# Tuning a nanobody against ribosomal protein uL23

The target is large ribosomal subunit protein uL23 from Candidatus Woykebacteria, and the binder is a nanobody. All structures and binding effects described here are computed, and none has been measured.

Target sequence: MKYIIKKPIFSEKSLAETESKKYTFEVEAKANKHQIRSAIEKAFNVNVLDIKTRIIHGKQKRNFRTRTAYSLSDKKIATVLVKADQKIDIFERKEK

Starting nanobody: QVQLQESGGGLVQPGGSLRLSCAASGLTSIFVQMSWYRQAPGKERELVATTGVGSSNTQYADSVKGRFTISRDNAKNTVSLQMNSLKPEDTAVYYCNLEDSARYRPADYWGQGTQVTVSS

Here is the predicted structure of the unmutated complex.
Amino acid sequence: MKYIIKKPIFSEKSLAETESKKYTFEVEAKANKHQIRSAIEKAFNVNVLDIKTRIIHGKQKRNFRTRTAYSLSDKKIATVLVKADQKIDIFERKEK
Amino acid sequence: QVQLQESGGGLVQPGGSLRLSCAASGLTSIFVQMSWYRQAPGKERELVATTGVGSSNTQYADSVKGRFTISRDNAKNTVSLQMNSLKPEDTAVYYCNLEDSARYRPADYWGQGTQVTVSS
């Protein structure tokens, strides 16, 4: 069973961008912007005004300590702009 | 594979309260929308309340605003509907719905329903 939304990205940059209603997720690399927008709007019950995606390309690598080969899959990162009166509260910092 | 089990229905007097609960089993992701619908005899099923992941983006039918509150416990995969100030027109079978639209092939799941009857 394949999911479009894989996980939220919690970095200093992505968390700071939430103040501007921008939320960042790792998504399925083969998903297009329409699929990603629809999945996020439905899962979080929000309106997405804009979406930007980027791909982090996987490289073929070897672990020289274990002498094993492995391949890194491409990762797609999506940043969505949500309507100003909405928010995705799983990104809220817990300062209490 | 995903199963929804409602509970909490019953008979209540006008002005009374009930709390419905729906437990989801078989979920592999929290990125789902959960909703309550209701269907009165001879009428079409109507949306009552919807929530996504988290609690800040809820929606309600106009007829229940201010009286009903949807809430969700992601740790238990449970959605609840607190129904206050109940009226006879709230009498219906209430259904839990889960929409998994985060998949490439969206899936829609329904519970079997729980009866709510508001009568003096």

Numbering runs sequentially along each chain, without an antibody scheme. Target residues are always labelled as such; all others belong to the nanobody.

The starting design uses all three binding loops. CDR1 rests on target Tyr3, Ile5 and Phe44. CDR2 hydrogen-bonds to target residues 43 to 45, Lys87 and Asp89. CDR3 pairs its backbone with the target's N-terminal segment and sets Tyr104 among target Lys2, Ile4, Glu28, Ala31 and Gln35, here called the Ile4 site.

Each mutant is made from, and compared with, the best design so far, called the parent.

## 1. Phe31Ile/Gln33Tyr/Tyr104Ile

Phe31 lies against target Ile5 and Phe44, Gln33 grazes target Lys42 and Asn45, and Tyr104 fills the Ile4 site. The mutant ranks worse and is dropped. It has no reliable pose, so contacts cannot explain the result, though removing two interface rings is a plausible cost.

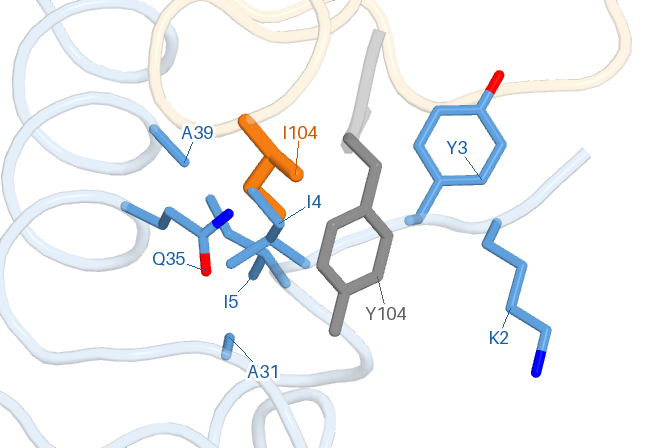
Tyr104Ile laid onto the parent's pose near target Lys2, Ile4, Ala31 and Gln35, with the old side chain gray, the new one orange and target residues blue. Dashes in these pictures mark polar contacts in a single prediction; the discussion ignores those that don't recur across predictions.

## 2. Ser55Asn/Tyr104Glu

The Ser55 backbone hydrogen-bonds to target Asp89, while Tyr104 bonds to the backbone of target Lys2 and Ala31. This mutant is predicted to bind worse, and the parent stays. Its placement is uncertain, but glutamate may be a poor substitute for a ring in a partly nonpolar site beside target Glu28.

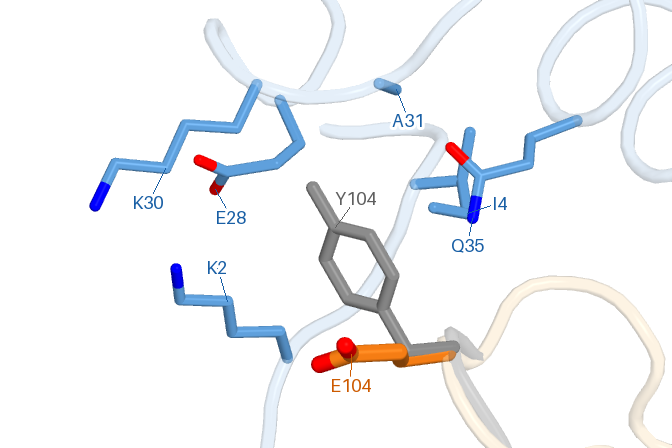
Tyr104Glu with target Lys2, Ile4, Glu28 and Gln35.

## 3. Phe31Tyr/Arg103Phe

Phe31 contacts target Ile5 and Phe44, and Arg103 lies against target Met1 and Tyr3. The modelled interface improves, and this mutant becomes the parent.

Tyr31 keeps the same partners, but CDR3 slides by one residue. Phe103 takes over the Ile4 site and the backbone bond to target Lys2, while Ser101 replaces Ala102 in pairing with target Ile4. Phenylalanine may suit the site's nonpolar surfaces, although neither substitution is tested alone.

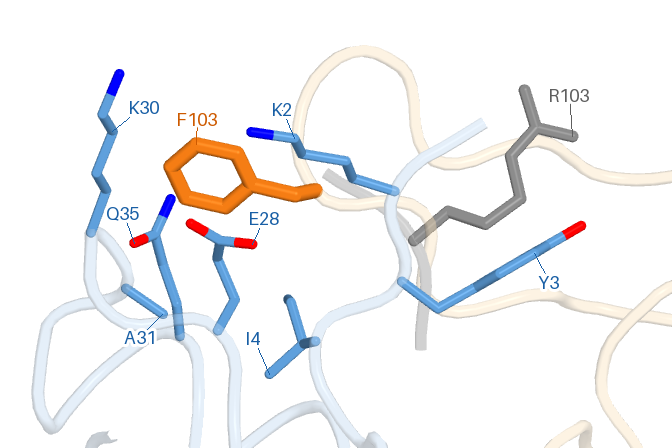
Arg103Phe with target Lys2, Tyr3, Ile4 and Gln35.

## 4. Thr28Glu/Thr58Ala

Thr28 hydrogen-bonds to target Tyr3, and Thr58 only brushes target Asn45. The mutant ranks higher, so both substitutions are kept. The nanobody's Glu28 now rests against target Tyr3, while Ala58 remains peripheral. These small contact changes do not explain the gain.

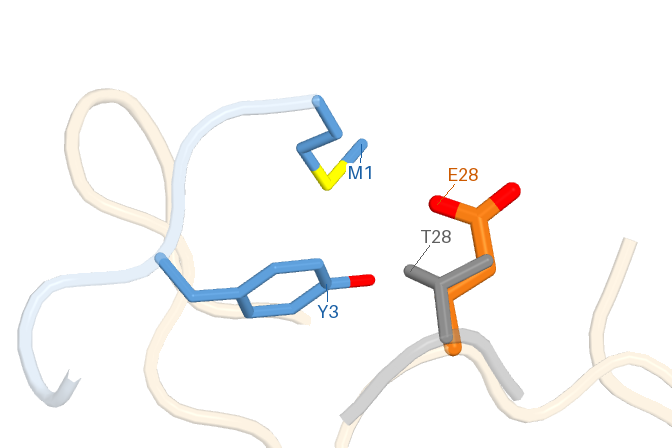
Thr28Glu beside target Met1 and Tyr3.

## 5. Gly54Lys/Ser55Pro

Gly54 scarcely reaches target Asp89, to which Ser55 hydrogen-bonds. The modelled interaction gets weaker, and the pair is discarded. Lys54 meets target Asp89 and Ile90, but Pro55 makes no lasting contact and Ser56 leaves target Lys87. Proline restricts the backbone and may distort this turn, or the long lysine may fit poorly.

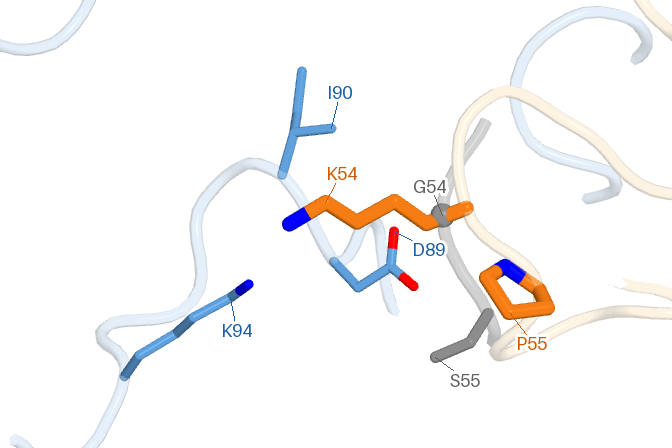
Gly54Lys/Ser55Pro near target Asp89, Ile90 and Lys94.

## 6. Ser29Thr

Ser29 sits against target Tyr3. With this single substitution the nanobody is predicted to bind better, giving a new parent. Thr29 has the same partner, and its extra methyl group probably fits the ring more closely or steadies CDR1.

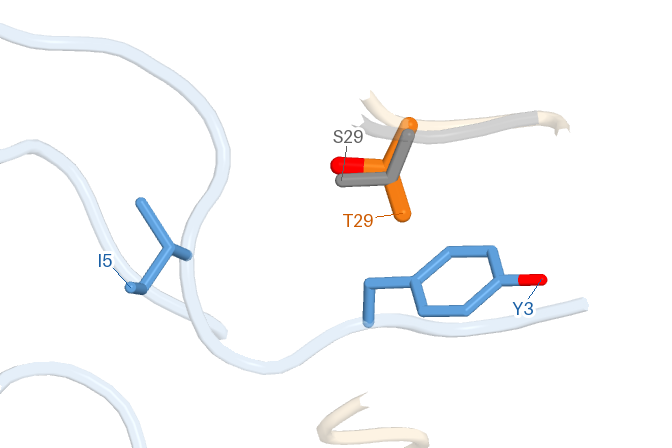
Ser29Thr with target Tyr3 and Ile5.

## 7. Phe103Ala

Phe103 occupies the Ile4 site and pairs with the backbone of target Lys2. The modelled interface deteriorates sharply, so phenylalanine stays.

Ala103 touches only target Tyr3, and CDR3 slips back to its original alignment, with Ala102 bonded to target Ile4 and Tyr104 to target Lys2. Since backbone pairing survives, the likely cost is the lost packing of a large nonpolar side chain.

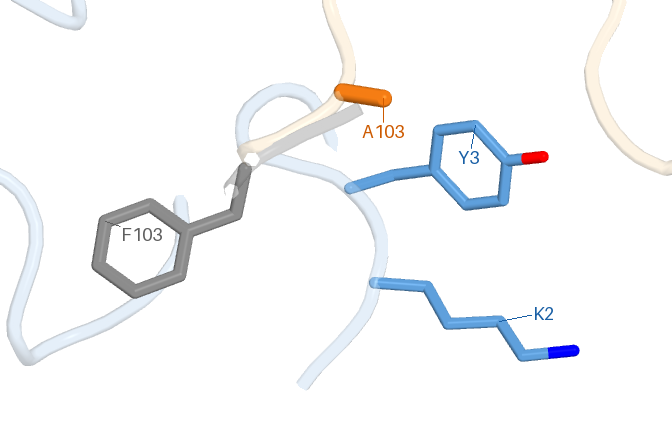
Phe103Ala near target Lys2 and Tyr3, with the parent laid onto the mutant's pose.

## 8. Glu99Gln/Asp100Tyr

Glu99 forms a salt bridge with target Lys42, and Asp100 leans on target Tyr3. The mutant ranks lower and is set aside.

Gln99 hydrogen-bonds to the same lysine, and Tyr100 stays on target Tyr3. Phe103 gains a backbone bond to target Gln35, but both it and Ser101 lose contacts with target Ile4. Removing two negative charges may reduce attraction to this lysine-rich target, or the added bulk may unsettle CDR3.

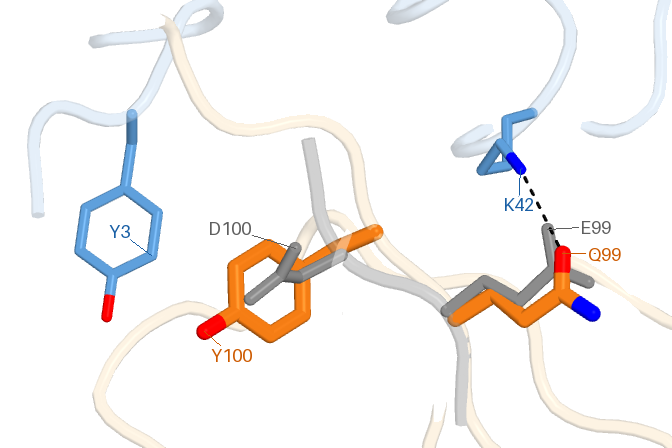
Glu99Gln/Asp100Tyr with target Tyr3 and Lys42.

## 9. Thr50Ile/Gln59Met

Both residues lie by target Asn45, Thr50 touching it lightly and Gln59 more fully. Predicted binding is far worse, and the parent is unchanged. No dependable pose emerges, so it is only a guess that nonpolar side chains suit this polar neighbourhood poorly.

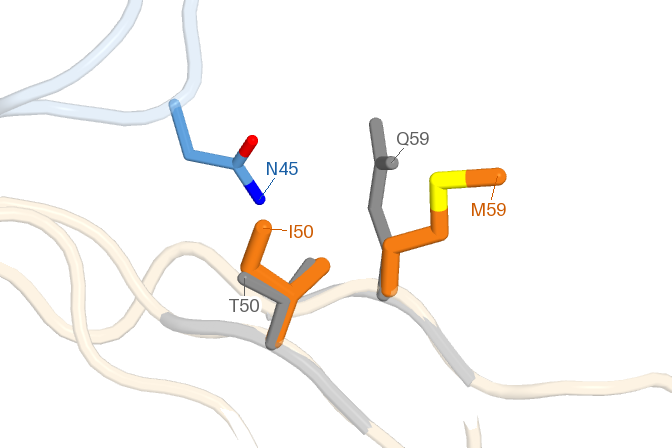
Thr50Ile/Gln59Met laid onto the parent's pose beside target Asn45.

## 10. Ser55Thr/Glu99Asp/Tyr104Phe

Ser55 hydrogen-bonds to target Asp89, Glu99 pairs with target Lys42, and the displaced Tyr104 just skims target Lys2 and Lys30. The modelled interaction gets stronger, and all three substitutions carry forward.

Phe104 claims the Ile4 site, with backbone bonds to target Lys2 and Gln35, while Phe103 moves onto target Met1 and Tyr3. Val2 also reaches target Met1, and Tyr31 reaches target Pro8. Asp99 touches target Lys42 without the salt bridge, and CDR2 loses several contacts with target Lys87 and Asp89. Engaging both phenylalanines plausibly outweighs those losses, though the three effects cannot be separated.

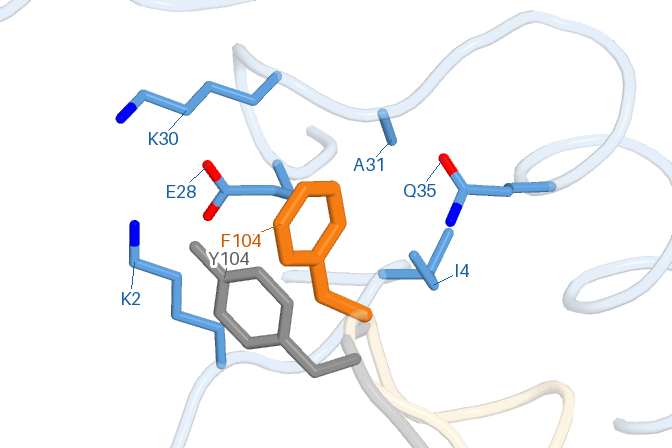
Tyr104Phe among target Lys2, Ile4, Glu28, Lys30, Ala31 and Gln35.

## 11. Tyr31Gln/Asp99Arg/Phe103Val

Tyr31 covers target Ile5, Pro8 and Phe44, Asp99 meets target Lys42, and Phe103 lies on target Met1 and Tyr3. The mutant ranks far lower and is dropped. It cannot be placed with confidence, but losing two rings and putting a positive charge beside a lysine could both contribute.

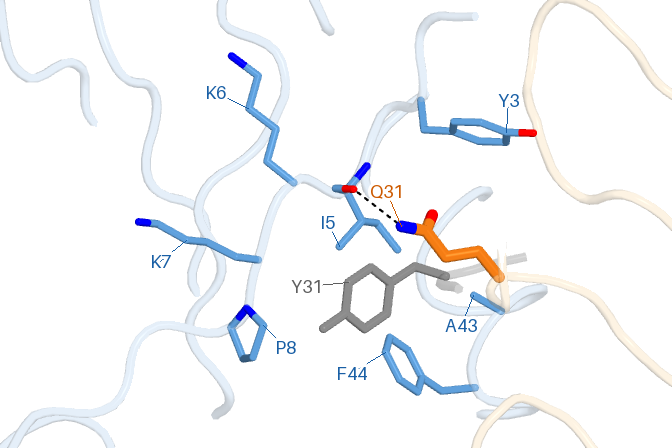
Tyr31Gln with target Ile5, Pro8 and Phe44.

## 12. Gly54Ser/Arg105Glu

Neither Gly54 nor Arg105 makes a persistent target contact. The mutant ranks better and becomes the parent. Ser54 only grazes target Asp89 and Glu105 has no steady partner, so contacts offer little explanation. A more negative nanobody may complement the positively charged target at a distance.

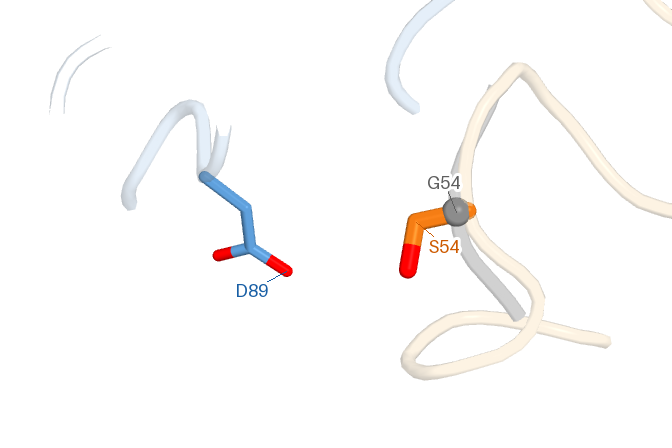
Gly54Ser beside target Asp89.

## 13. Tyr31Leu/Val32Asp/Phe104Val

Tyr31 rests on target Ile5, Pro8 and Phe44, Val32 brushes target Ala43, and Phe104 fills the Ile4 site. The modelled interaction gets much weaker, and nothing is kept. Without a trustworthy pose the cause is open: smaller side chains may underfill both ring sites, or Asp32 may disturb CDR1.

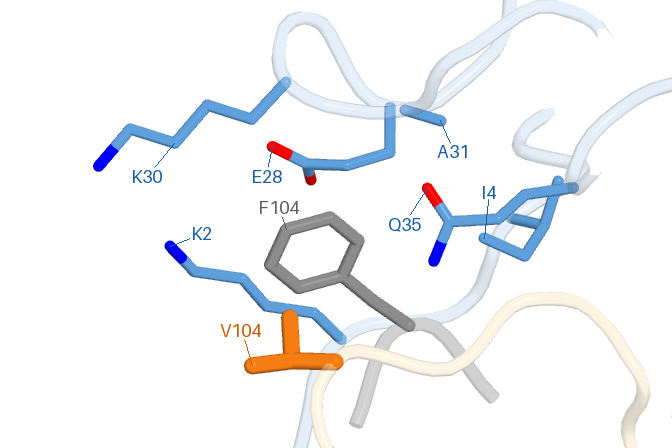
Phe104Val laid onto the parent's pose among target Lys2, Ile4, Ala31 and Gln35.

## 14. Tyr31Lys/Tyr109Phe

Tyr31 covers the nonpolar patch around target Phe44, while Tyr109 hardly touches target Met1. This pair ranks far worse, leaving the parent in place.

Lys31 turns to target Tyr3 and Lys6, bonding to the latter's backbone, and Phe109 settles on target Met1. The nanobody's Glu28 and Thr29 lose their packing against target Tyr3. The new contacts probably cannot repay uncovering the patch and loosening CDR1.

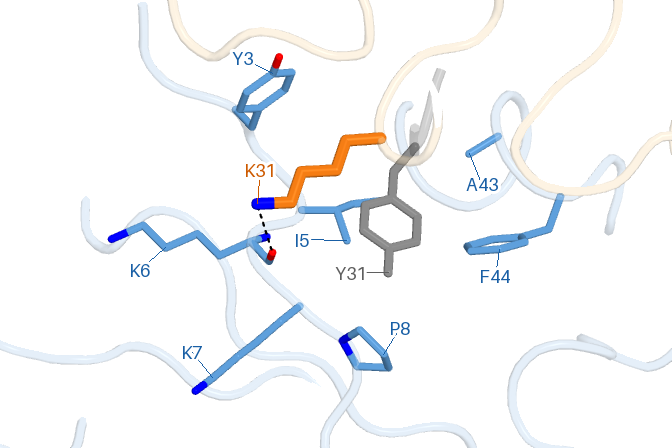
Tyr31Lys with target Tyr3, Ile5, Lys6, Pro8 and Phe44.

## 15. Glu28Thr/Phe103Arg

Both substitutions restore starting residues. The nanobody's Glu28 touches target Tyr3 and bonds to it through the backbone, and Phe103 covers target Met1 and Tyr3. The modelled interface deteriorates greatly, so neither is adopted.

Thr28 hydrogen-bonds to target Tyr3 and Asp99 gains a salt bridge to target Lys42. However, Arg103 touches only target Tyr3, Val2 leaves target Met1, and Tyr31 leaves target Pro8. Nonpolar packing appears to matter more here than the added polar bonds.

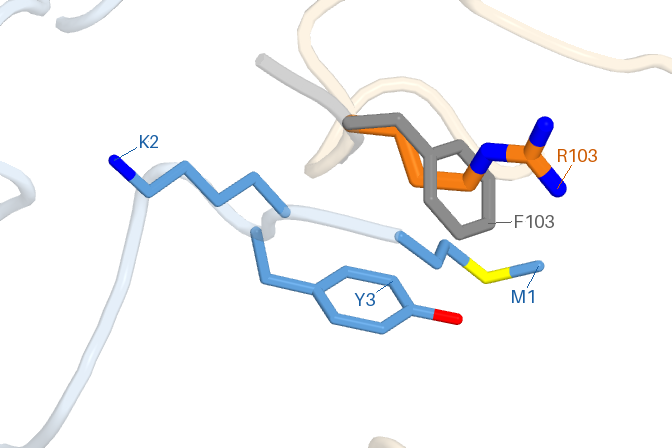
Phe103Arg with target Met1, Lys2 and Tyr3.

## 16. Thr29Ser/Asp99Tyr

Thr29 contacts target Tyr3, and Asp99 contacts target Lys42. The mutant is predicted to bind far worse and is discarded. Both new residues keep those partners, but packing on target Met1, Pro8 and Ser38 is lost elsewhere. Ser29 undoes an earlier isolated gain, and replacing an acid with a bulky ring beside the lysine may add to the cost.

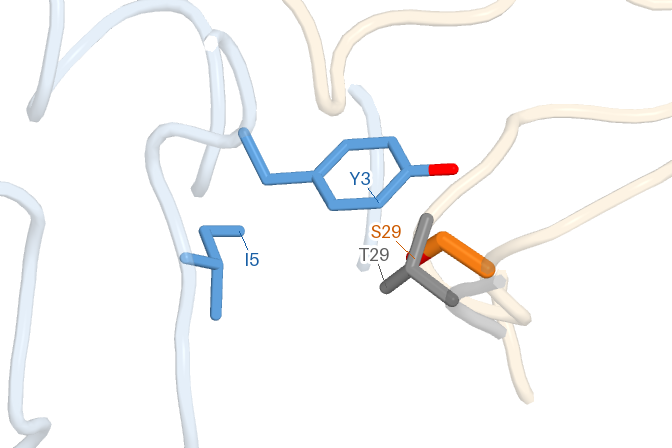
Thr29Ser beside target Tyr3 and Ile5.

## The resulting design

Mutant 12 is the best overall. It ranks far higher than the start, with a confidently predicted interface, and carries Thr28Glu/Ser29Thr/Phe31Tyr/Gly54Ser/Ser55Thr/Thr58Ala/Glu99Asp/Arg103Phe/Tyr104Phe/Arg105Glu.

Final nanobody: QVQLQESGGGLVQPGGSLRLSCAASGLETIYVQMSWYRQAPGKERELVATTGVSTSNAQYADSVKGRFTISRDNAKNTVSLQMNSLKPEDTAVYYCNLDDSAFFEPADYWGQGTQVTVSS

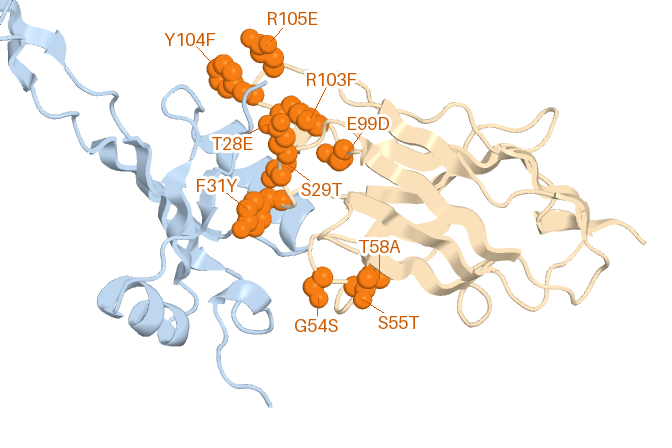
The whole final complex, with the target pale blue, the nanobody pale orange and side chains that differ from the start as orange spheres.

## What this target wants from a binder

The predictions favor three aromatic anchors: Phe104 in the Ile4 site, Phe103 on target Met1 and Tyr3, and Tyr31 on target Ile5, Pro8 and Phe44. Backbone hydrogen bonds support them, from CDR3 to target Lys2 and Ile4 and from Val53 and Asn57 to target Ala43 and Asn45. Because CDR3 can slide, positions 103 and 104 are best chosen together.

Around these anchors, the predictions favor glutamate at 28 and threonine at 29 against target Tyr3, an acid at 99 near target Lys42, and small polar residues at 54 and 55.

They disfavor designs that replace an anchor with a nonaromatic residue, remove the acid at 99, or put Lys54/Pro55 or Ile50/Met59 into CDR2. Only Ser29Thr and Phe103Ala are tested alone, so the other preferences are inferred from combined substitutions.